The target is a quercetin 2,3-dioxygenase from Bacillota: MNILKNELPKDKTPYVIENGEGDHYIWNKQVYTIIATNQSTGNLFEVITITGAMNESFPMHLHKNMYESLLVTEGVVDIQLEKDIITLTRGDYILIPPGIVHKYVMKAHRTKILSYVVNGSAVDIYKALGVPYNHSKHPSYIEETYSLNKQEYRI

The starting design is a 74-residue minibinder: MSLKDSIRLVNLHSAMPNGTLAKIAAAARKGEDAEDVLEKYVSEDSKKDFFKINPEVTKEEFLEFFKEVMEFLK

The two are predicted to dock like this:
């Protein structure tokens, strides 16, 4: 069986991205890890994990066409909508349709979110803004990532 | 780019169709004029969505921001 490990395929091949592996980009004190791209999924969806610490956040924004699913895999996240703050913990899920203004704020020391997106691309913006983080310096937690010089990673 | 401009780029990207940022980057690498690129690739609808999220940004400030984006994407 030809199963790729910790690599995105060039063709229709099953693959595994182990926890802590994948292509990492550091931006705004968080690690964005690419798990699936439109290229690896037949242009159908993308999957990214987001790892961070207490009070780290993503800016208020909306998606014109993209549906975004967020699943909390570790820690606690507040999702801020126009009129509501919704607290999610491990295992909790929210779907954010296009046109809904939102942000998140991490509310636990170690927080990890899986972002599943359809009809758009999240990978493009993280590749544009983030600083690539090579595998040999791959931290398991945001504390290890935070030890990296923040100024070197602002581009 | 500053954190402030990075956040604005997130908002602009989110307001544009998939693939638009790559086209802008390619135009920047070719040395195309920022105002021409803006007119060609950033629709009025996308600008409306951007200003909805960033109401403090003036039209003049948006153009300066877009020039910074093009320089960044080269």
């Amino acid at each position: 069986m030809n199963i790729l490990k910790n690599e995105l395929p060039k063709d229709k091949t099953p693959y595994v991205i182990e926890n802590g592996e994948g292509d990492h980009y550091i931006w705004n004190k968080q690690v964005y890890t690419i798990i699936a791209t439109n290229q690896s999924t037949g242009n159908l969806f993308e999957v990214i994990t987001i790892t961070g610490a207490m009070n780290e956040s993503f800016p208020m924004h909306l998606h014109k066409n993209m549906y975004e699913s967020l699943l909390v895999t570790e820690g606690v996240v507040d999702i801020q909508l126009e009129k509501d703050i919704i607290t999610l913990t491990r295992g909790d899920y929210i779907l954010i349709p296009p046109g809904i203004v939102h942000k998140y704020v991490m509310k636990a020391h170690r927080t990890k979110i899986l972002s599943y997106v359809v009809n758009g691309s999240a990978v493009d913006i993280y590749k544009a803004l983030g600083v690539p983080y090579n595998h040999s310096k791959h931290p398991s937690y945001i504390e290890e990532t935070y030890s990296l010089n923040k100024q070197e990673y602002r581009i | 780019m500053s954190l402030k401009d990075s956040i604005r780029l997130v908002n602009l990207h989110s307001a544009m169709p998939n693939g638009t940022l790559a086209k802008i980057a390619a135009a920047a690498r070719k040395g195309e004029d920022a105002e021409d690129v803006l007119e060609k690739y950033v629709s009025e609808d996308s600008k409306k969505d951007f200003f909805k999220i960033n109401p403090e940004v003036t039209k003049e400030e948006f153009l300066e921001f877009f020039k910074e984006v093009m320089e960044f994407l080269k």

The site combines a largely nonpolar patch, including target Trp27, Phe58, Pro59 and Ile125, with loops that offer backbone hydrogen bonds and the charge of target Lys64. The binder lays its first helix across the patch, while its fourth helix faces target Leu62 and Lys64. Nothing here is measured: all structures and effects on binding are computed predictions.

## Leu9Val

Would the binder bind better or worse after Leu9Val, in its first helix? Worse, according to the prediction. Binder Leu9 rests against target Ile125, whereas the mutant cannot be placed reliably on the target. Valine is shorter and less suited to helices, either of which may matter. Leucine stays.

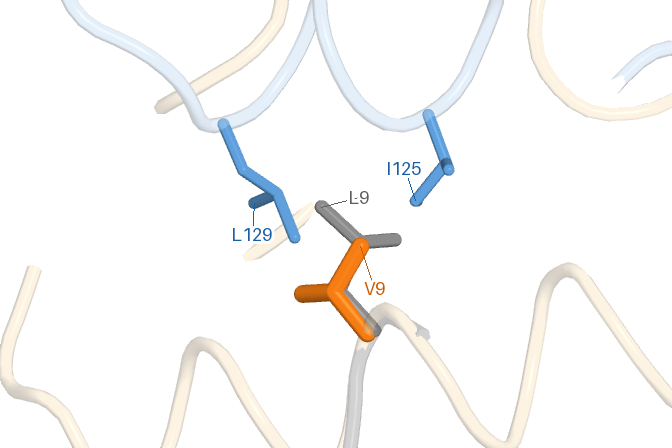
Leu9Val near target Ile125 and Leu129, with the old side chain gray, the new one orange and target residues blue. Dashes in these pictures mark polar contacts in a single prediction; the description keeps to bonds found in a majority of the models.

## Val10Met

Is there any binding benefit from Val10Met, one residue along? Yes, a predicted benefit. Valine touches target Phe58, His61 and Ile125. Methionine keeps these and reaches target Trp27 and Pro59, so its long, flexible side chain probably fills the patch better. Binder Ser6 also gains a hydrogen bond to target Trp27, though binder Ser14 loses one to the backbone of target Leu62. This mutant becomes the best design so far.

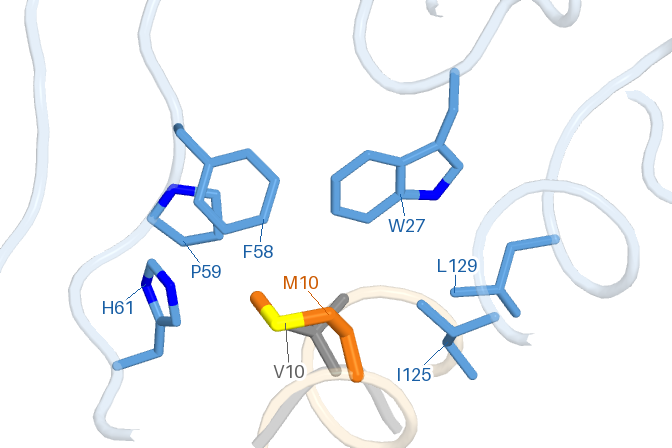
Val10Met among target Trp27, Phe58, Pro59, His61, Ile125 and Leu129.

## His13Tyr

Briefly, what does His13Tyr in the first helix do to binding? It is predicted to improve it. Both side chains hydrogen-bond to the backbone of target Ser121 and lie against target Ile125, so the contacts alone do not explain the gain. Tyrosine may make that bond with better geometry. The edit is carried forward.

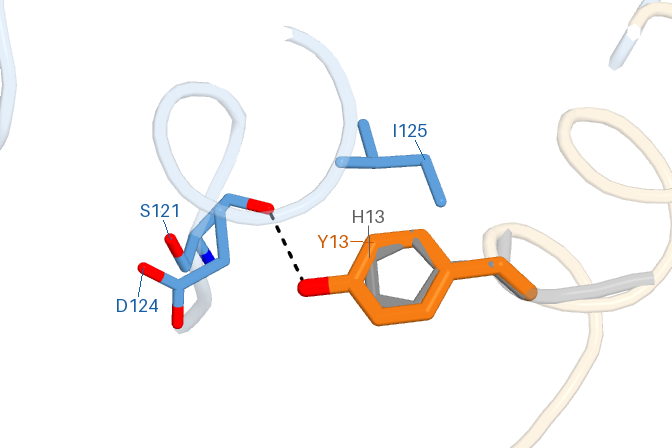
His13Tyr beside target Ser121, Asp124 and Ile125.

## Phe72Leu

Does Phe72Leu, in the fifth helix, damage binding? It doesn't; predicted binding is about level with the best design so far. Phenylalanine meets target Ala128, Leu129 and Ile155, while leucine only grazes target Leu148 and Lys150. New contacts may compensate, including a backbone hydrogen bond between binder Ala22 and target Ile155. The edit is not kept.

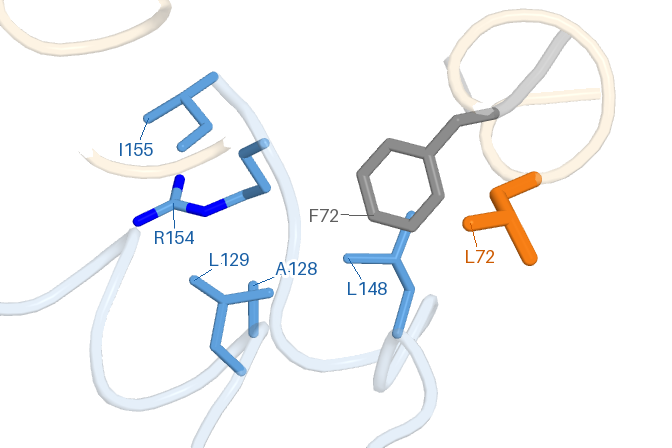
Phe72Leu with target Ala128, Leu129, Leu148, Arg154 and Ile155.

## Asp49Ala

What is the consequence of Asp49Ala, in the fourth helix? Greatly reduced binding is predicted. Alanine still touches target Leu62 but cannot form aspartate's salt bridge with target Lys64. The binder shifts, and its Ser6 and Asn18 lose hydrogen bonds to target Trp27 and Asn65, respectively. Aspartate may help set the binder's orientation, and it stays.

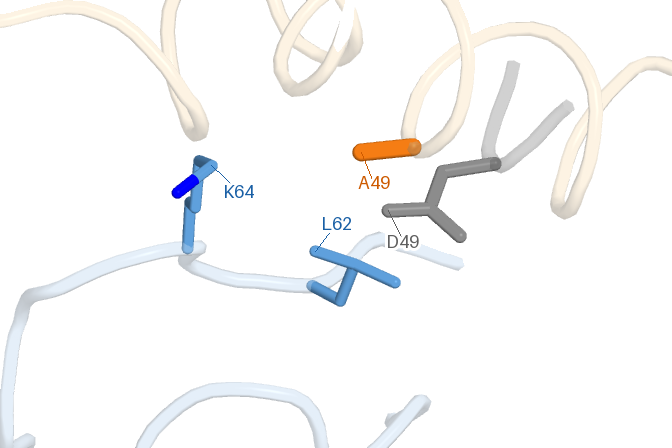
Asp49Ala beside target Leu62 and Lys64.

## Asp45Ala

How does Asp45Ala, a helical turn away, change affinity? It probably leaves it about unchanged, as modelled. Binder positions 45 and 49 both lose their salt bridges to target Lys64, which the alanine scarcely reaches. This suggests that a lost salt bridge cannot by itself explain the cost of Asp49Ala. The best design so far keeps Asp45.

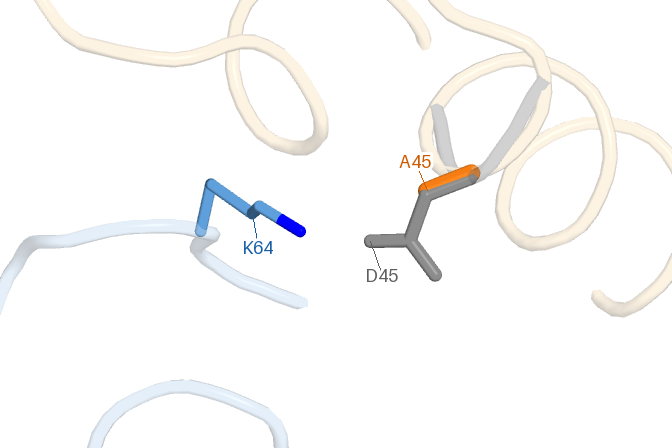
Asp45Ala next to target Lys64.

## Met1Gln

Would the binder fare better or worse with Met1Gln at its N-terminus? Far worse, the prediction says. Methionine lies against target Ile155, and with glutamine no dependable binding arrangement emerges. A polar amide may suit that nonpolar neighbour poorly, though this contact hardly accounts for so large an effect. The edit is dropped.

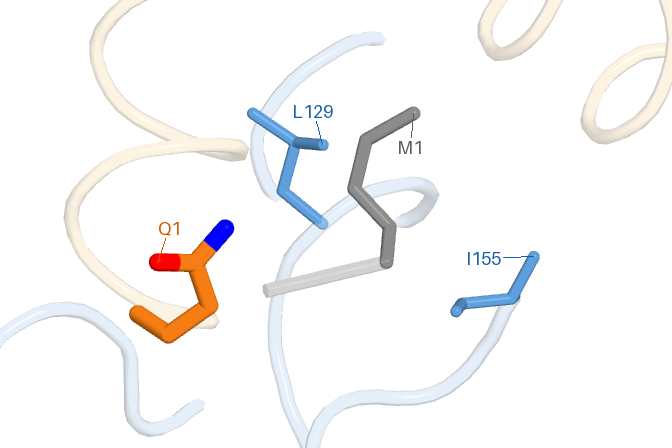
Met1Gln laid onto the earlier design's pose, near target Leu129 and Ile155.

## Pro17Gln

Does binding benefit from Pro17Gln, in the loop after the first helix? No, it is a large predicted liability. Proline sits against target Lys64, while glutamine finds no lasting partner. Binder Asn18 also loses its hold on target Asn65, although binder Tyr13 gains a hydrogen bond to target Asp124. Proline's rigid ring probably shapes the loop, and it is retained.

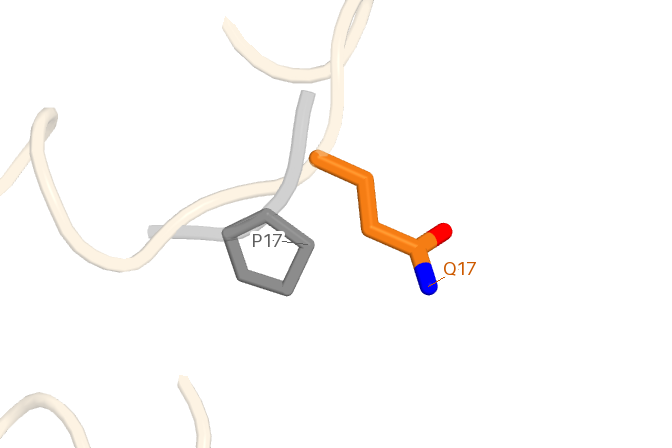
Pro17Gln, with the old binder laid onto the new pose and no target residue close enough to draw.

## Asn18Gly

In short, what does Asn18Gly in the same loop do to binding? It is expected to impair it severely. Asparagine hydrogen-bonds to the backbone and side chain of target Asn119, and through its own backbone to target Asn65. Glycine maintains none of this. Removing the amide and loosening the loop could both contribute. Asparagine stays.

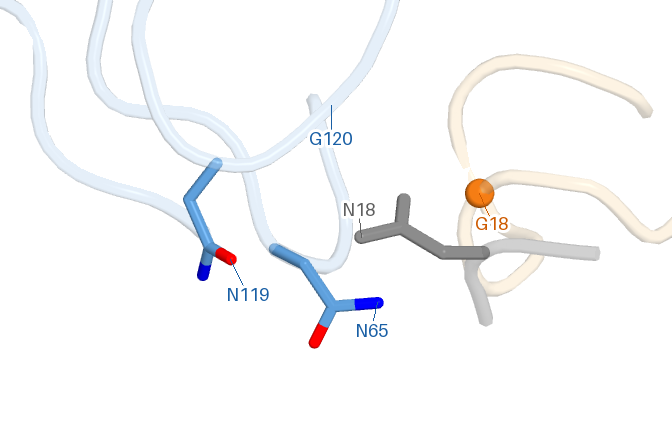
Asn18Gly near target Asn65, Asn119 and Gly120.

## Tyr13Thr

Does Tyr13Thr, back in the first helix, harm binding? It does; predicted binding suffers greatly. Tyrosine spans target Ile125 and the backbone of target Ser121, but the threonine mutant has no convincing placement. Threonine also carries a hydroxyl, presumably on too short a side chain to do the same job. The edit is discarded.

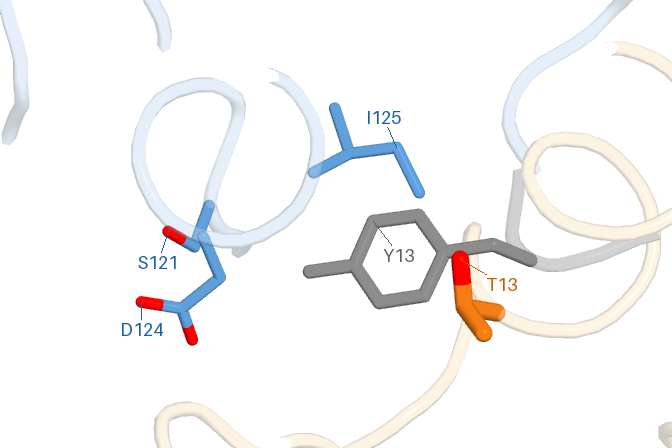
Tyr13Thr beside target Ser121, Asp124 and Ile125.

## Asp49His

What follows for binding from Asp49His, in the fourth helix? Reduced binding, as computed. Histidine leans on target Lys64 without a salt bridge and leaves target Leu62. As with alanine, the binder shifts and its Ser6 loses the hydrogen bond to target Trp27. Aspartate's shape and charge together seem to suit this spot, and it remains.

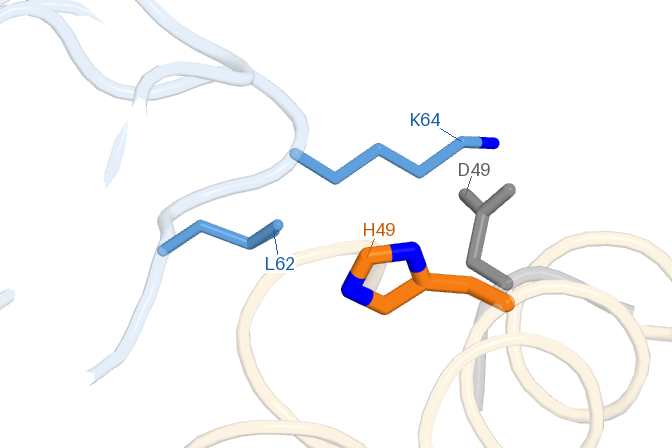
Asp49His near target Leu62 and Lys64, with the old binder laid onto the new pose.

## Tyr13Phe

How does Tyr13Phe change affinity? It is predicted to lower it sharply. The ring still meets target Ile125, but without the hydroxyl the hydrogen bond to target Ser121 disappears. Taken with histidine and threonine, this suggests that binder position 13 needs a donor with enough reach. Tyrosine stays.

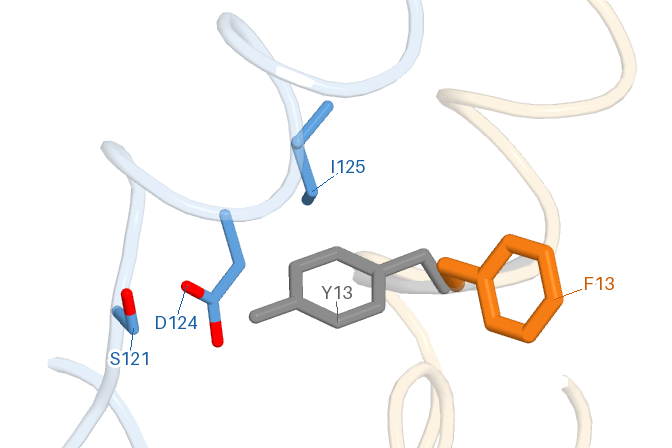
Tyr13Phe beside target Ser121, Asp124 and Ile125.

## Met10Glu

Would binding be better or worse after Met10Glu, in the first helix? Much worse, by prediction. In the best design so far, methionine nestles against target Trp27, Phe58 and Leu129, whereas the mutant settles into no reliable position. Burying a charge among these nonpolar groups is probably costly. Methionine is retained.

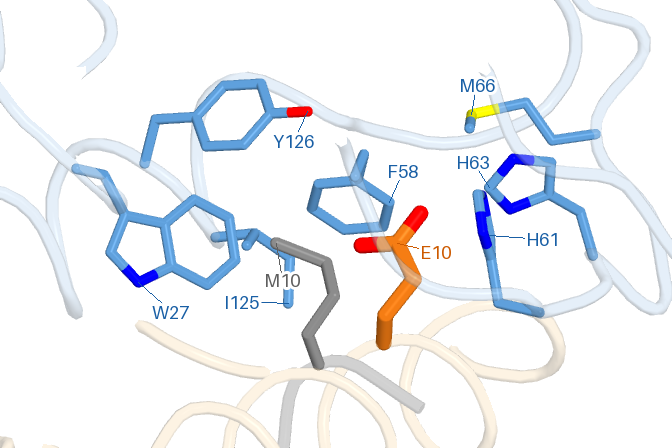
Met10Glu among target Trp27, Phe58, His61, His63, Met66, Ile125 and Tyr126.

## Asp45Trp

Is anything gained from Asp45Trp, in the fourth helix? Nothing; it is a serious liability for modelled binding. Aspartate pairs with target Lys64, and with tryptophan the whole arrangement becomes uncertain. Since alanine is tolerated here, bulk is a likelier cause than lost charge. The edit is dropped.

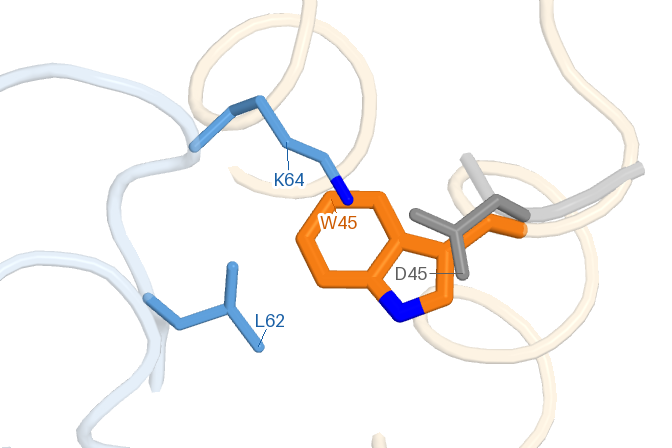
Asp45Trp laid onto the earlier design's pose, near target Leu62 and Lys64.

## Leu3Asp

Briefly, how does Leu3Asp in the first helix affect binding? It improves predicted binding. Leucine touches target Asn28, while aspartate has no persistent partner, so the contacts do not explain the gain. A negative charge near the start of a helix often stabilises it, which may apply here. The edit joins the best design so far.

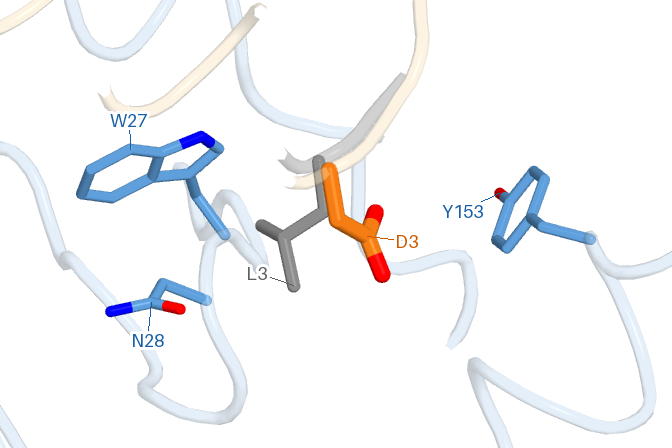
Leu3Asp near target Trp27, Asn28 and Tyr153.

## Phe72Leu on the Asp3 binder

Does Phe72Leu damage binding now that the binder carries Asp3? It does; computed binding suffers. Phenylalanine rests on target Ala128 and Leu129, and leucine holds on to neither. This time no new contacts appear elsewhere, which may be why the same edit fares differently. Phenylalanine stays.

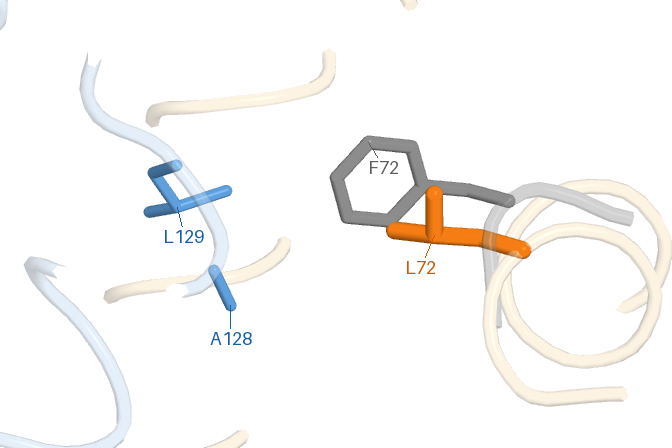
Phe72Leu beside target Ala128 and Leu129.

## Ile7Gln

What does Ile7Gln, in the first helix, mean for binding? Much weaker binding is predicted. Glutamine keeps isoleucine's contacts with target Trp27 and Pro59 and adds a hydrogen bond to target Asn28, so no missing contact explains the result. Taking a polar amide out of water may cost more than that bond repays. Isoleucine remains.

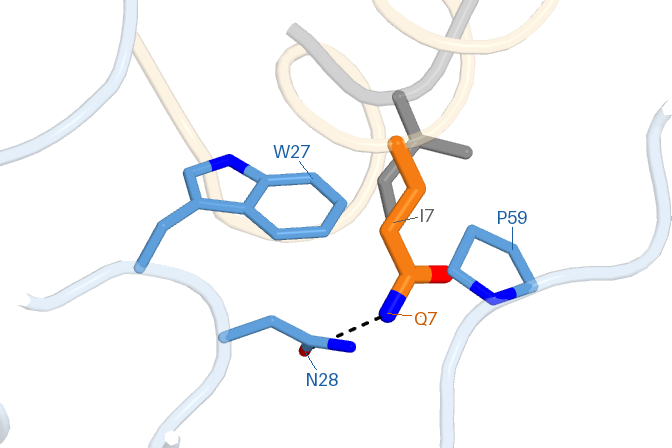
Ile7Gln with target Trp27, Asn28 and Pro59.

## Asn11Gln

How does Asn11Gln, a turn further along, change affinity? It probably raises it, as modelled. Asparagine only brushes target Met60 and His61. Glutamine, one methylene longer, hydrogen-bonds to the backbone of target Met60. That reach plausibly explains the gain, even though binder Met10 loses touch with target Leu129. The edit is kept.

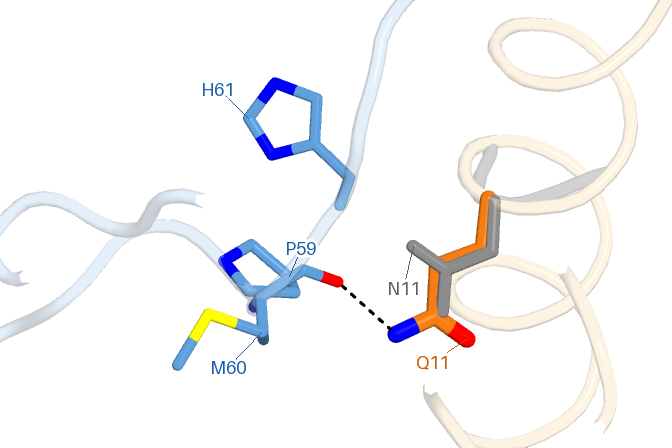
Asn11Gln beside target Pro59, Met60 and His61.

## What this target wants

The best design overall carries Leu3Asp, Val10Met, Asn11Gln and His13Tyr. Its interface is confidently modelled, and it is predicted to bind far better than the starting design.

Its sequence is: MSDKDSIRLMQLYSAMPNGTLAKIAAAARKGEDAEDVLEKYVSEDSKKDFFKINPEVTKEEFLEFFKEVMEFLK

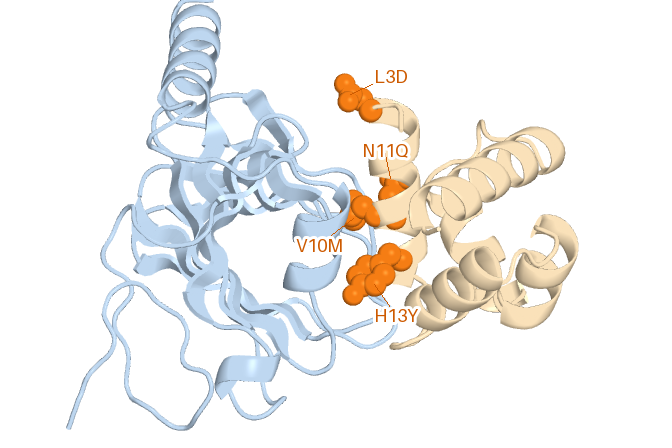
The final complex, with the target pale blue, the binder pale orange and side chains that differ from the start as orange spheres.

The predictions favor a first helix that covers the nonpolar patch and bonds to the target backbone around it. Binder positions 7, 9 and 10 prefer nonpolar side chains, here isoleucine, leucine and methionine. Positions 11 and 13 prefer long hydrogen-bond donors, glutamine and tyrosine, which reach target Met60 and Ser121. Binder position 3 does better with aspartate than leucine, without needing a contact.

Beyond that helix, they favor keeping binder Pro17 and Asn18 in the loop, Asp49 facing target Leu62 and Lys64, Phe72 against target Leu129, and Met1 at the terminus. Binder position 45 can give up its charge but appears to need a small side chain. The changes they disfavor are polar or charged groups on the nonpolar patch, valine at binder position 9, a short or non-donating residue at 13, a more flexible loop at 17 and 18, and bulk at 45.